Edits to a minibinder against S-adenosylmethionine decarboxylase proenzyme

The target is S-adenosylmethionine decarboxylase proenzyme from Pseudomonadota.

Target sequence: MADGAEPHANLYPVVDNTKDYFIERDGMRYAGNHLLIEVWGGANFDQPDLIDEALCAGALAAGATILHSHFHHFSPYGGVSGVVVLAESHISIHTWPEKSYAAIDVFMCGDCDPKKTLPSIKKLFRPEDIEVSEHKRGVIK

Starting binder: GYSDEEVGEAILDVMADAFGFPLKKNRAYQAKEAVKNYPRFKRFFASQGIDLDEAIREAAERRRAQ

Predicted complex (target, then binder):
């Protein structure tokens, strides 16, 4: 077996060559896709239960597995700060009802498509404007 | 009634129709997730004017006919 000297002395790789769970696409390897979503205008920014339901519907549509969620409501008409914990990472949100604004991030590894969260987000908030930027995380050069 | 598997598959069909794309990856696993989260999805779709139970019934009967 590899007594301690043989892995390094024989230069055995420690990497599991069957898979490393990173995404490989277009000659690039990375851990996952991270969307930053700006929601401006619309309604329901002070509704923690509706936000929970919409983000979980979006997570399923994106192919993710929902493990847990928690949404904190700062006051009856105040903002909501929350998270959906996924086997594939997470969704988080913070809302400012007084600005009709929500900051959402969707990070998903594996075969999930975080852009598929957008229809439920749009149906919930009915925004006047929505801006999305996408960031590959864990890029291996 | 319908089995959990039939309910889960029907929920995925309802979501695919509502969101405009197929939900095909890891279908059996996603169907189980859909059943686990049925109360959330029922409330979400109700907020959108969709009766999830009726939609499930229609989708499940369509699947049984195939």
């Amino acid at each position: 077996m590899a007594d301690g000297a043989e892995p390094h002395a024989n230069l055995y790789p420690v990497v599991d060559n069957t898979k490393d769970y990173f995404i490989e696409r277009d000659g690039m390897r990375y851990a996952g896709n991270h969307l930053l979503i700006e929601v401006w205008g619309g309604a329901n920014f002070d509704q923690p239960d509706l936000i929970d339901e919409a983000l979980c519907a979006g997570a399923l549509a994106a192919g993710a597995t929902i493990l847990h969620s928690h949404f904190h409501h700062f006051s009856p008409y105040g903002g909501v700060s929350g998270v959906v914990v996924l086997a594939e990472s997470h969704i988080s949100i913070h809302t400012w009802p007084e600005k009709s604004y929500a900051a959402i991030d969707v990070f998903m590894c594996g075969d999930c498509d975080p852009k598929k969260t957008l229809p439920s987000i749009k149906k919930l908030f009915r925004p006047e404007d929505i801006e999305v930027s996408e960031h590959k995380r864990g890029v291996i050069k | 009634g319908y089995s959990d598997e039939e309910v889960g598959e029907a929920i995925l069909d309802v979501m695919a129709d509502a969101f405009g794309f197929p939900l095909k990856k890891n279908r059996a696993y996603q169907a189980k997730e859909a059943v686990k989260n049925y109360p959330r999805f029922k409330r979400f779709f109700a907020s959108q004017g969709i009766d999830l139970d009726e939609a499930i019934r229609e989708a499940a009967e369509r699947r049984r006919a195939q």

All structures and outcomes here come from computation, with nothing measured by experiment.

1. What does A34L do in the binder's second helix, where alanine just grazes target L60? Prediction: The candidate ranks lower than the start, which remains the current lead. No reliable binding pose emerges, so it is only an inference that leucine is too bulky.

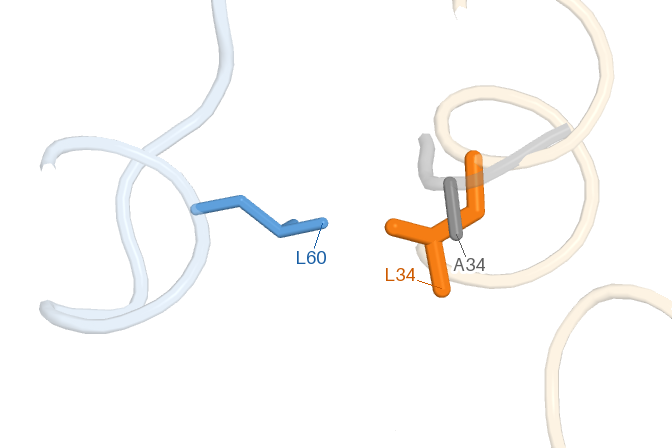
A34L near target L60, overlaid on the earlier pose, with the old side chain gray, the new one orange and target residues blue. In every panel, a dashed line is a polar contact in that particular model; the description keeps to bonds found in a majority of the models.

2. Binder F41 rests against target C56, A57 and L60, and F44 against target E53, A54, A57 and S120. What follows from F41R with F44Y? Prediction: The modelled interaction gets weaker, and the binder's placement is uncertain. A charge and a hydroxyl may suit this largely nonpolar patch poorly, though their effects cannot be separated.

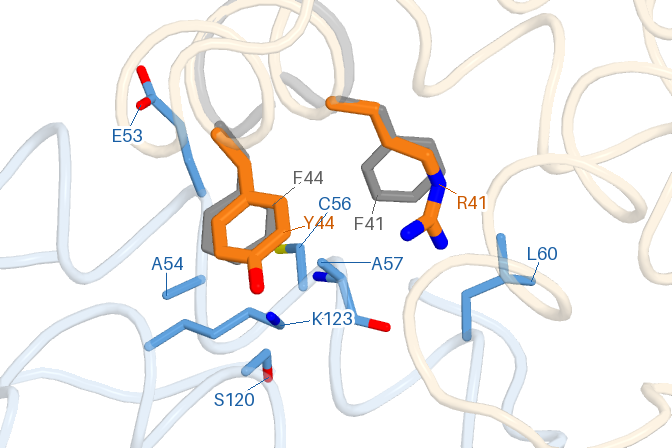
F41R and F44Y on the earlier pose, with target E53, A54, C56, A57, L60, S120 and K123.

3. How does R43N fare, given that this second-helix arginine lies against target E53 and forms a salt bridge with it? Prediction: The candidate ranks far higher and becomes the current lead. Asparagine still touches E53, now with a hydrogen bond. A short polar side chain may fit here better than a long, flexible one, even without the charge pairing.

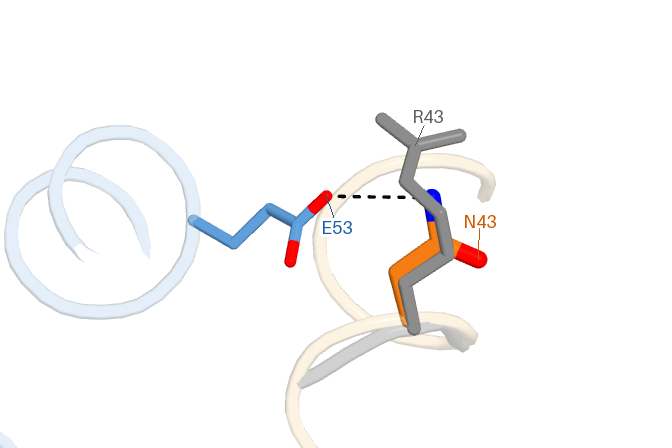
R43N beside target E53.

4. Binder E33 touches target T65 and hydrogen-bonds to the I66 backbone, while binder K36 only brushes both. What happens with E33F and K36R? Prediction: Modelled binding is far weaker, with no dependable pose. Phenylalanine cannot make glutamate's hydrogen bond, a possible cause, but K36R may contribute.

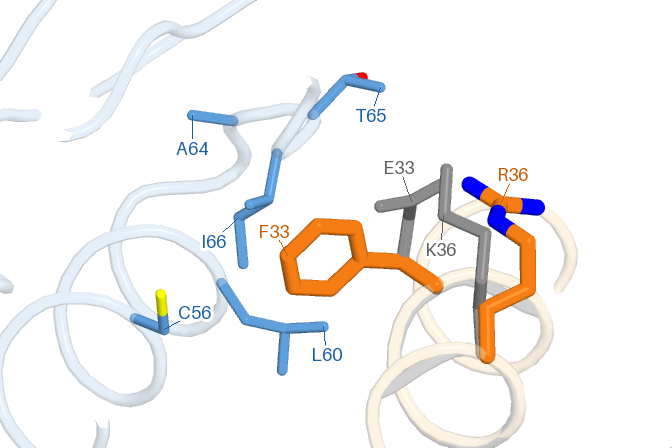
E33F and K36R on the earlier pose, with target C56, L60, A64, T65 and I66.

5. What if N43M puts methionine in place of the asparagine that hydrogen-bonds to target E53? Prediction: Computed affinity falls sharply, and the new contacts are unresolved. Methionine is longer and lacks a hydrogen-bond donor, which fits a preference for a short polar group here.

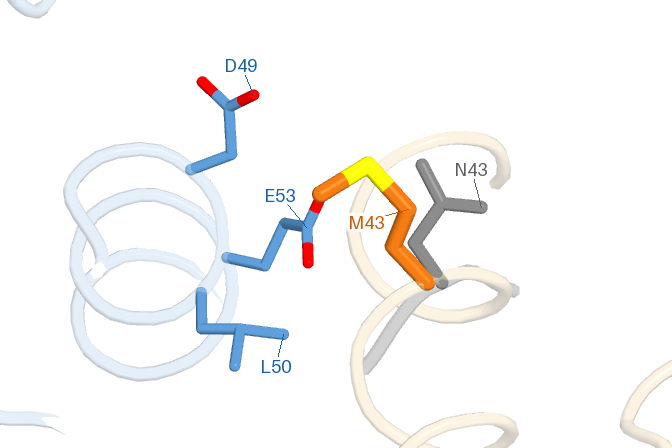
N43M on the earlier pose, with target D49, L50 and E53.

6. Binder N37, in the second helix, makes only glancing contact with target I66. What is the effect of N37G? Prediction: This candidate ranks far lower and cannot be placed reliably. So faint a contact does not explain the drop; glycine's flexibility may destabilize the helix.

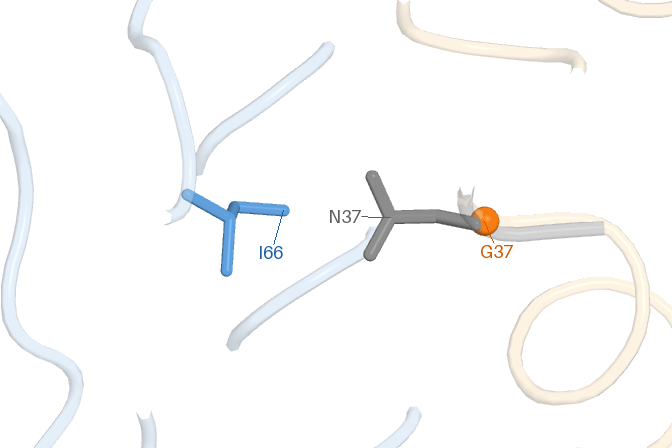
N37G on the earlier pose, near target I66.

7. How does A34E compare with the current lead, whose alanine lightly touches target L60? Prediction: Expected affinity decreases greatly, and no clear pose appears. Since both leucine and glutamate do worse than alanine, limited room is a plausible shared cause.

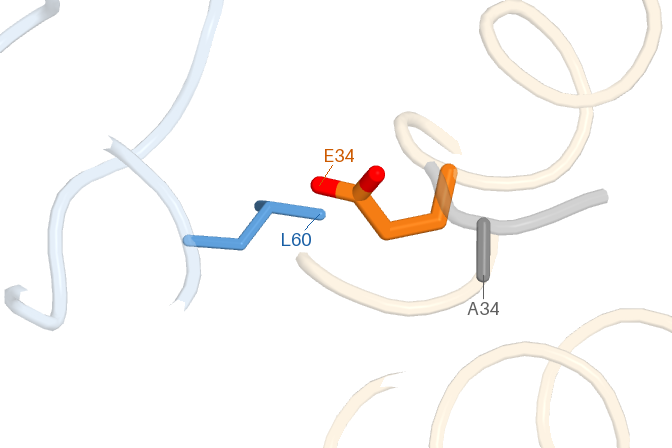
A34E beside target L60.

8. Binder N37 skims target I66, and F44 now lies against target E53, A54, A57, S120 and K123. What comes of N37D with F44D? Prediction: The modelled interaction gets much weaker, leaving the pose undefined. Losing the ring and bringing a negative charge near target E53 could both hurt, although N37D may share the blame.

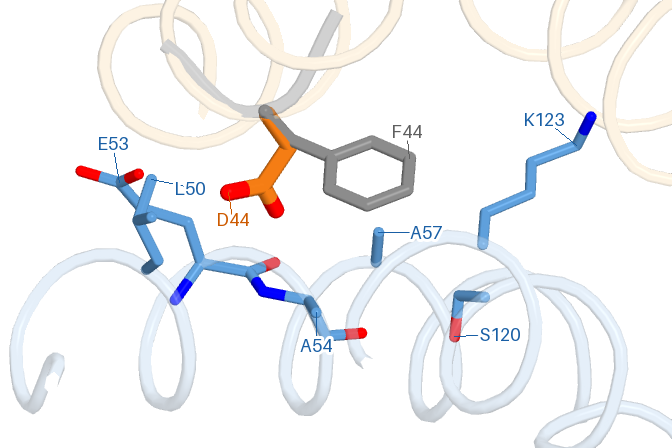
F44D on the earlier pose, with target L50, E53, A54, A57, S120 and K123.

9. In the binder's first helix, F19 nestles against target A61, P119, S120 and K123; in the second, A34 grazes target L60. What do F19Y and A34R do together? Prediction: The pair ranks far lower, without a trustworthy pose. Arginine fits the pattern of larger residues faring poorly at position 34, so the tyrosine's own effect is unknown.

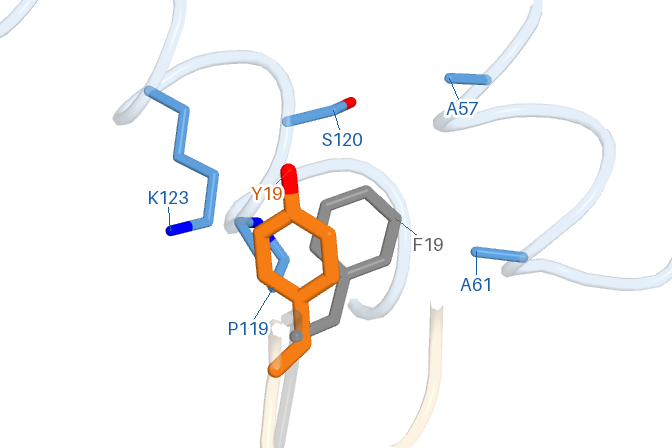
F19Y on the earlier pose, with target A57, A61, P119, S120 and K123.

10. Binder loop residue F21 contacts target A61 and K116, while second-helix S47 scarcely reaches target L50. Where do F21D and S47Q leave the design? Prediction: Computed affinity decreases. Q47 settles against L50, but D21 only brushes K116, and binder Q48 loses its hydrogen bond to the target K123 backbone. These losses may outweigh the added packing.

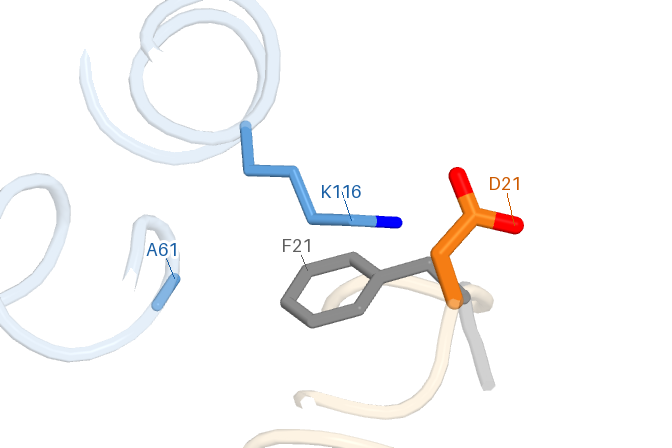
F21D with target A61 and K116.

11. What does F44N do alone, replacing the ring that meets target E53, A54, A57, S120 and K123? Prediction: Modelled binding is weaker. The binder adopts a different pose, with N44 in faint contact with target T65 and E88. This suggests that the large nonpolar ring helps hold the binder in place.

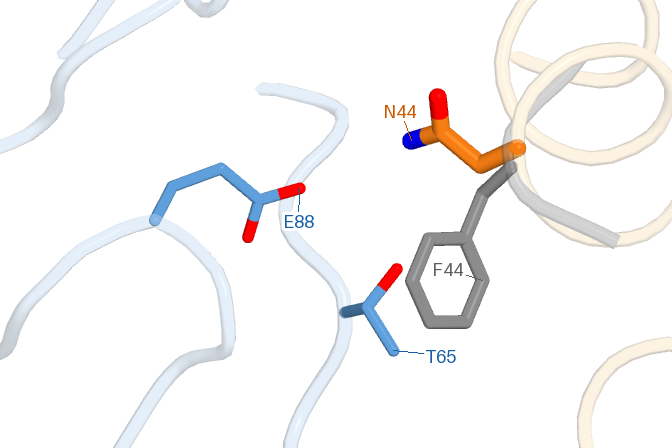
F44N near target T65 and E88, with the old binder laid onto the new pose.

12. Binder F19 contacts target A61, P119, S120 and K123, and E33 meets target T65 and the I66 backbone. How does F19Y fare alongside E33I? Prediction: Expected affinity falls steeply, and the contacts cannot be assigned. Either tyrosine's added hydroxyl or the loss of glutamate's hydrogen bond could be responsible.

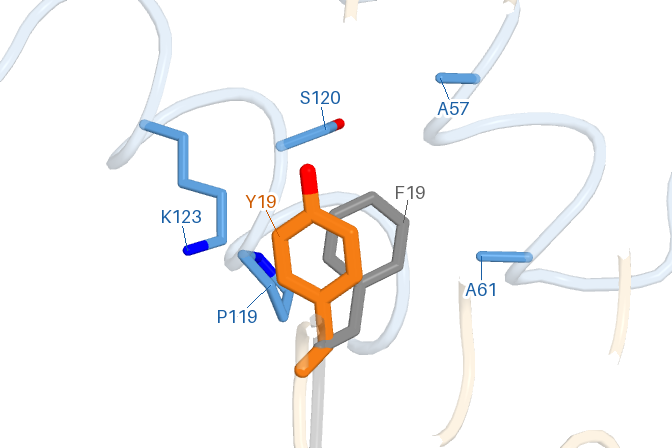
F19Y on the earlier pose, among target A57, A61, P119, S120 and K123.

13. What about F19W at that same patch, together with Y29L, which replaces a second-helix tyrosine that touches and hydrogen-bonds to target T65? Prediction: The candidate ranks lower. W19 keeps the old contacts, adds target A57 and hydrogen-bonds to S120, but L29 has no lasting partner and binder F21 leaves target A61. The losses may exceed the tryptophan's gains.

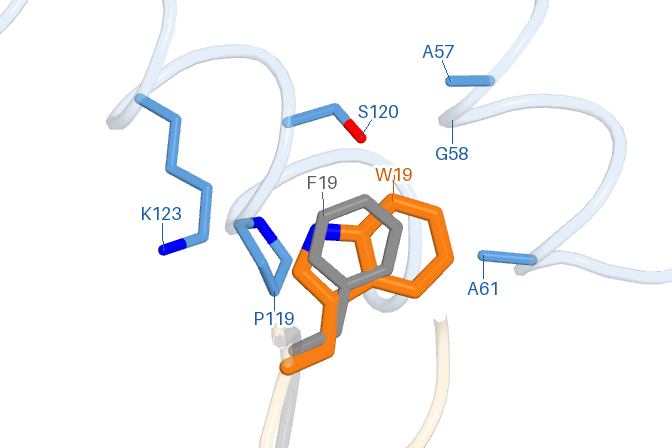
F19W with target A57, G58, A61, P119, S120 and K123.

14. Binder F21 leans on target A61 and K116, and Y29 hydrogen-bonds to target T65. What results from F21V with Y29K? Prediction: Computed affinity rises, and both edits join the current lead. K29 keeps a hydrogen bond to T65 and adds a salt bridge to target E88. V21 merely grazes target P119, but the binder's P22 backbone gains a hydrogen bond to K116. The new polar links may more than repay the lost packing.

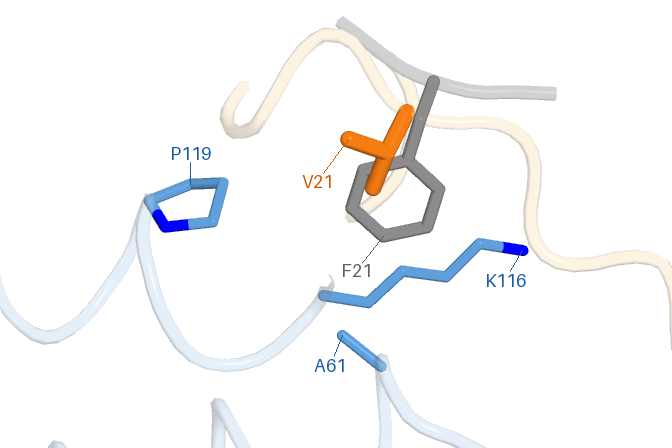
F21V with target A61, K116 and P119.

15. Binder loop residue K25 now has no consistent target partner, whereas E33 touches target L60 and T65 and hydrogen-bonds to the I66 backbone. How do K25R and E33F fare? Prediction: Modelled binding is much weaker, with no settled pose. Every nonpolar replacement of E33 accompanies a large drop, suggesting a polar preference, though none is tested alone.

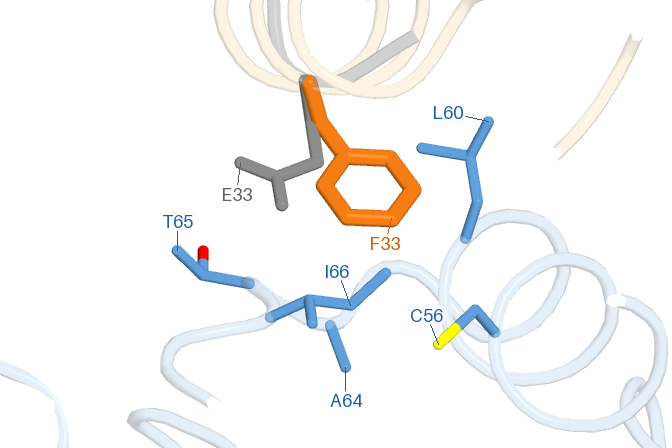
E33F on the earlier pose, with target C56, L60, A64, T65 and I66.

16. What happens when F41L replaces the ring lying across target C56, A57 and L60? Prediction: The modelled interaction gets stronger, so the edit is kept. L41 retains A57 and L60. Elsewhere, binder N37 reaches L60 and binder K24 forms a salt bridge with target D111, while binder E33 loses its hydrogen bond to target I66, which thus seems dispensable here. A smaller nonpolar side chain may let the helices settle more comfortably.

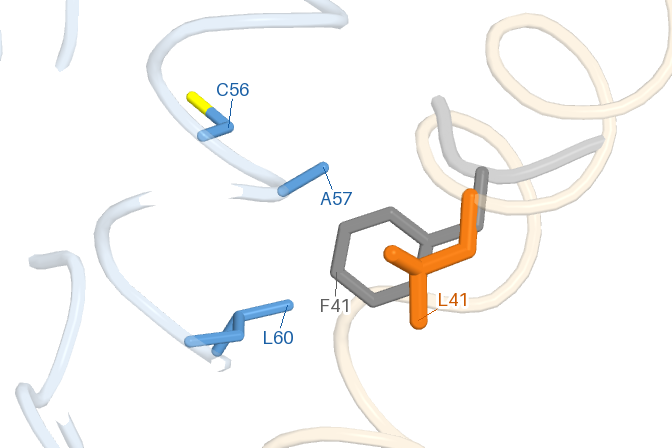
F41L with target C56, A57 and L60.

17. The backbone of binder A18 hydrogen-bonds to target K123. Binder R40 forms a salt bridge with target D52, touches C56 and hydrogen-bonds to S69. What do A18L and R40G bring? Prediction: Expected affinity falls. L18 rests against K123, but G40 only skims target E53. Losing arginine's contacts is a likely cause, though the edits are not separated.

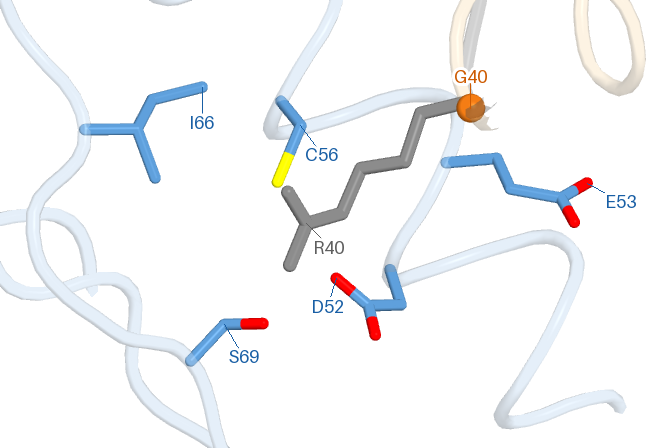
R40G with target D52, E53, C56, I66 and S69.

18. Binder loop residue P22 hydrogen-bonds through its backbone to target K116, and R40 engages target D52, C56 and S69. How does P22D with R40K compare? Prediction: Computed affinity increases, making this candidate the current lead. Both new residues preserve those contacts. Binder K29 gains a hydrogen bond to the target G63 backbone, and binder K25 meets target D111 as K24 loses its salt bridge there. The contacts do not clearly explain the gain.

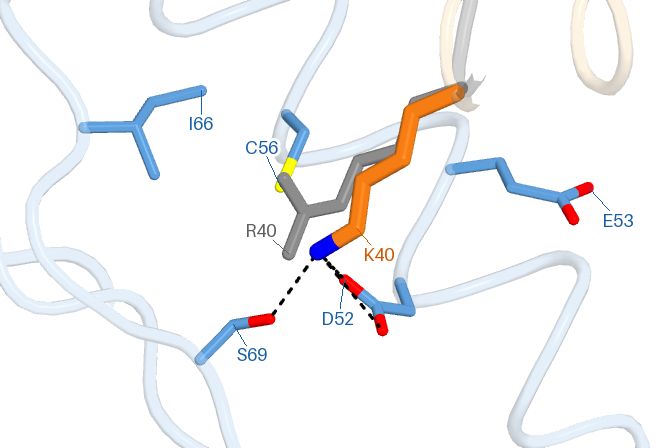
R40K with target D52, E53, C56, I66 and S69.

19. Binder N43 hydrogen-bonds to target E53, and F44 spans target E53, A54, A57, S120 and K123. What follows from N43K with F44Q? Prediction: The candidate ranks far lower, and its pose is unresolved. Both edits run against earlier patterns, lengthening position 43 and making position 44 polar, so either may contribute.

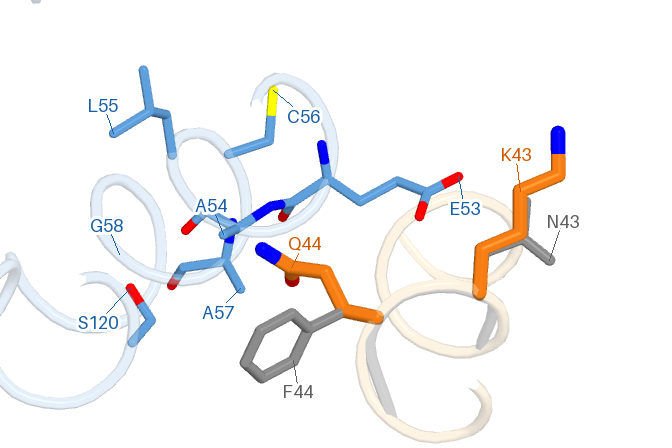
N43K and F44Q on the earlier pose, with target E53, A54, L55, C56, A57, G58 and S120.

The best candidate overall carries F21V, P22D, Y29K, R40K, F41L and R43N. It ranks far higher than the start, and its interface is predicted with confidence.

Final binder: GYSDEEVGEAILDVMADAFGVDLKKNRAKQAKEAVKNYPKLKNFFASQGIDLDEAIREAAERRRAQ

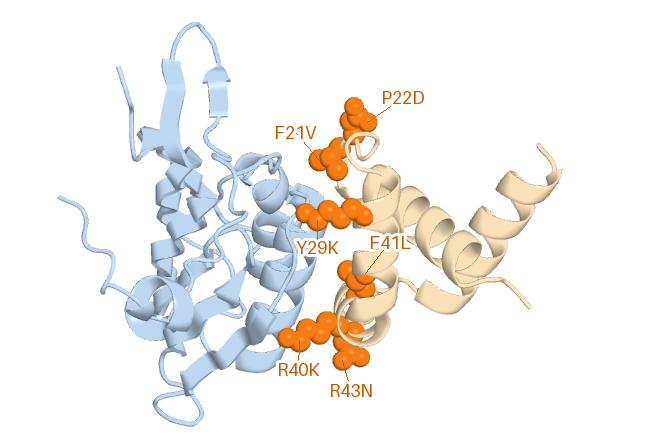
The whole final complex, with the target pale blue, the binder pale orange and side chains that differ from the start as orange spheres.

The predictions favor a nonpolar core of binder M15, F19, L41 and F44, covering the target's helical surface around A57, L60, A61, P119 and S120. Phenylalanine remains the choice at 44 and, on evidence from paired edits only, at 19. At 41, leucine outranks phenylalanine.

Around that core they favor polar partners: a short asparagine at binder position 43 for target E53, a positive side chain at 40 for target D52 and S69, and lysine at 29 for target E88. Support for the last two comes from paired edits, as it does for binder V21 and D22 beside target K116.

The predictions argue against enlarging binder A34, or placing glycine at 37, a long side chain at 43 or a polar one at 44. Less directly, they also disfavor a nonpolar residue at 33, glycine at 40 and a charge at 41.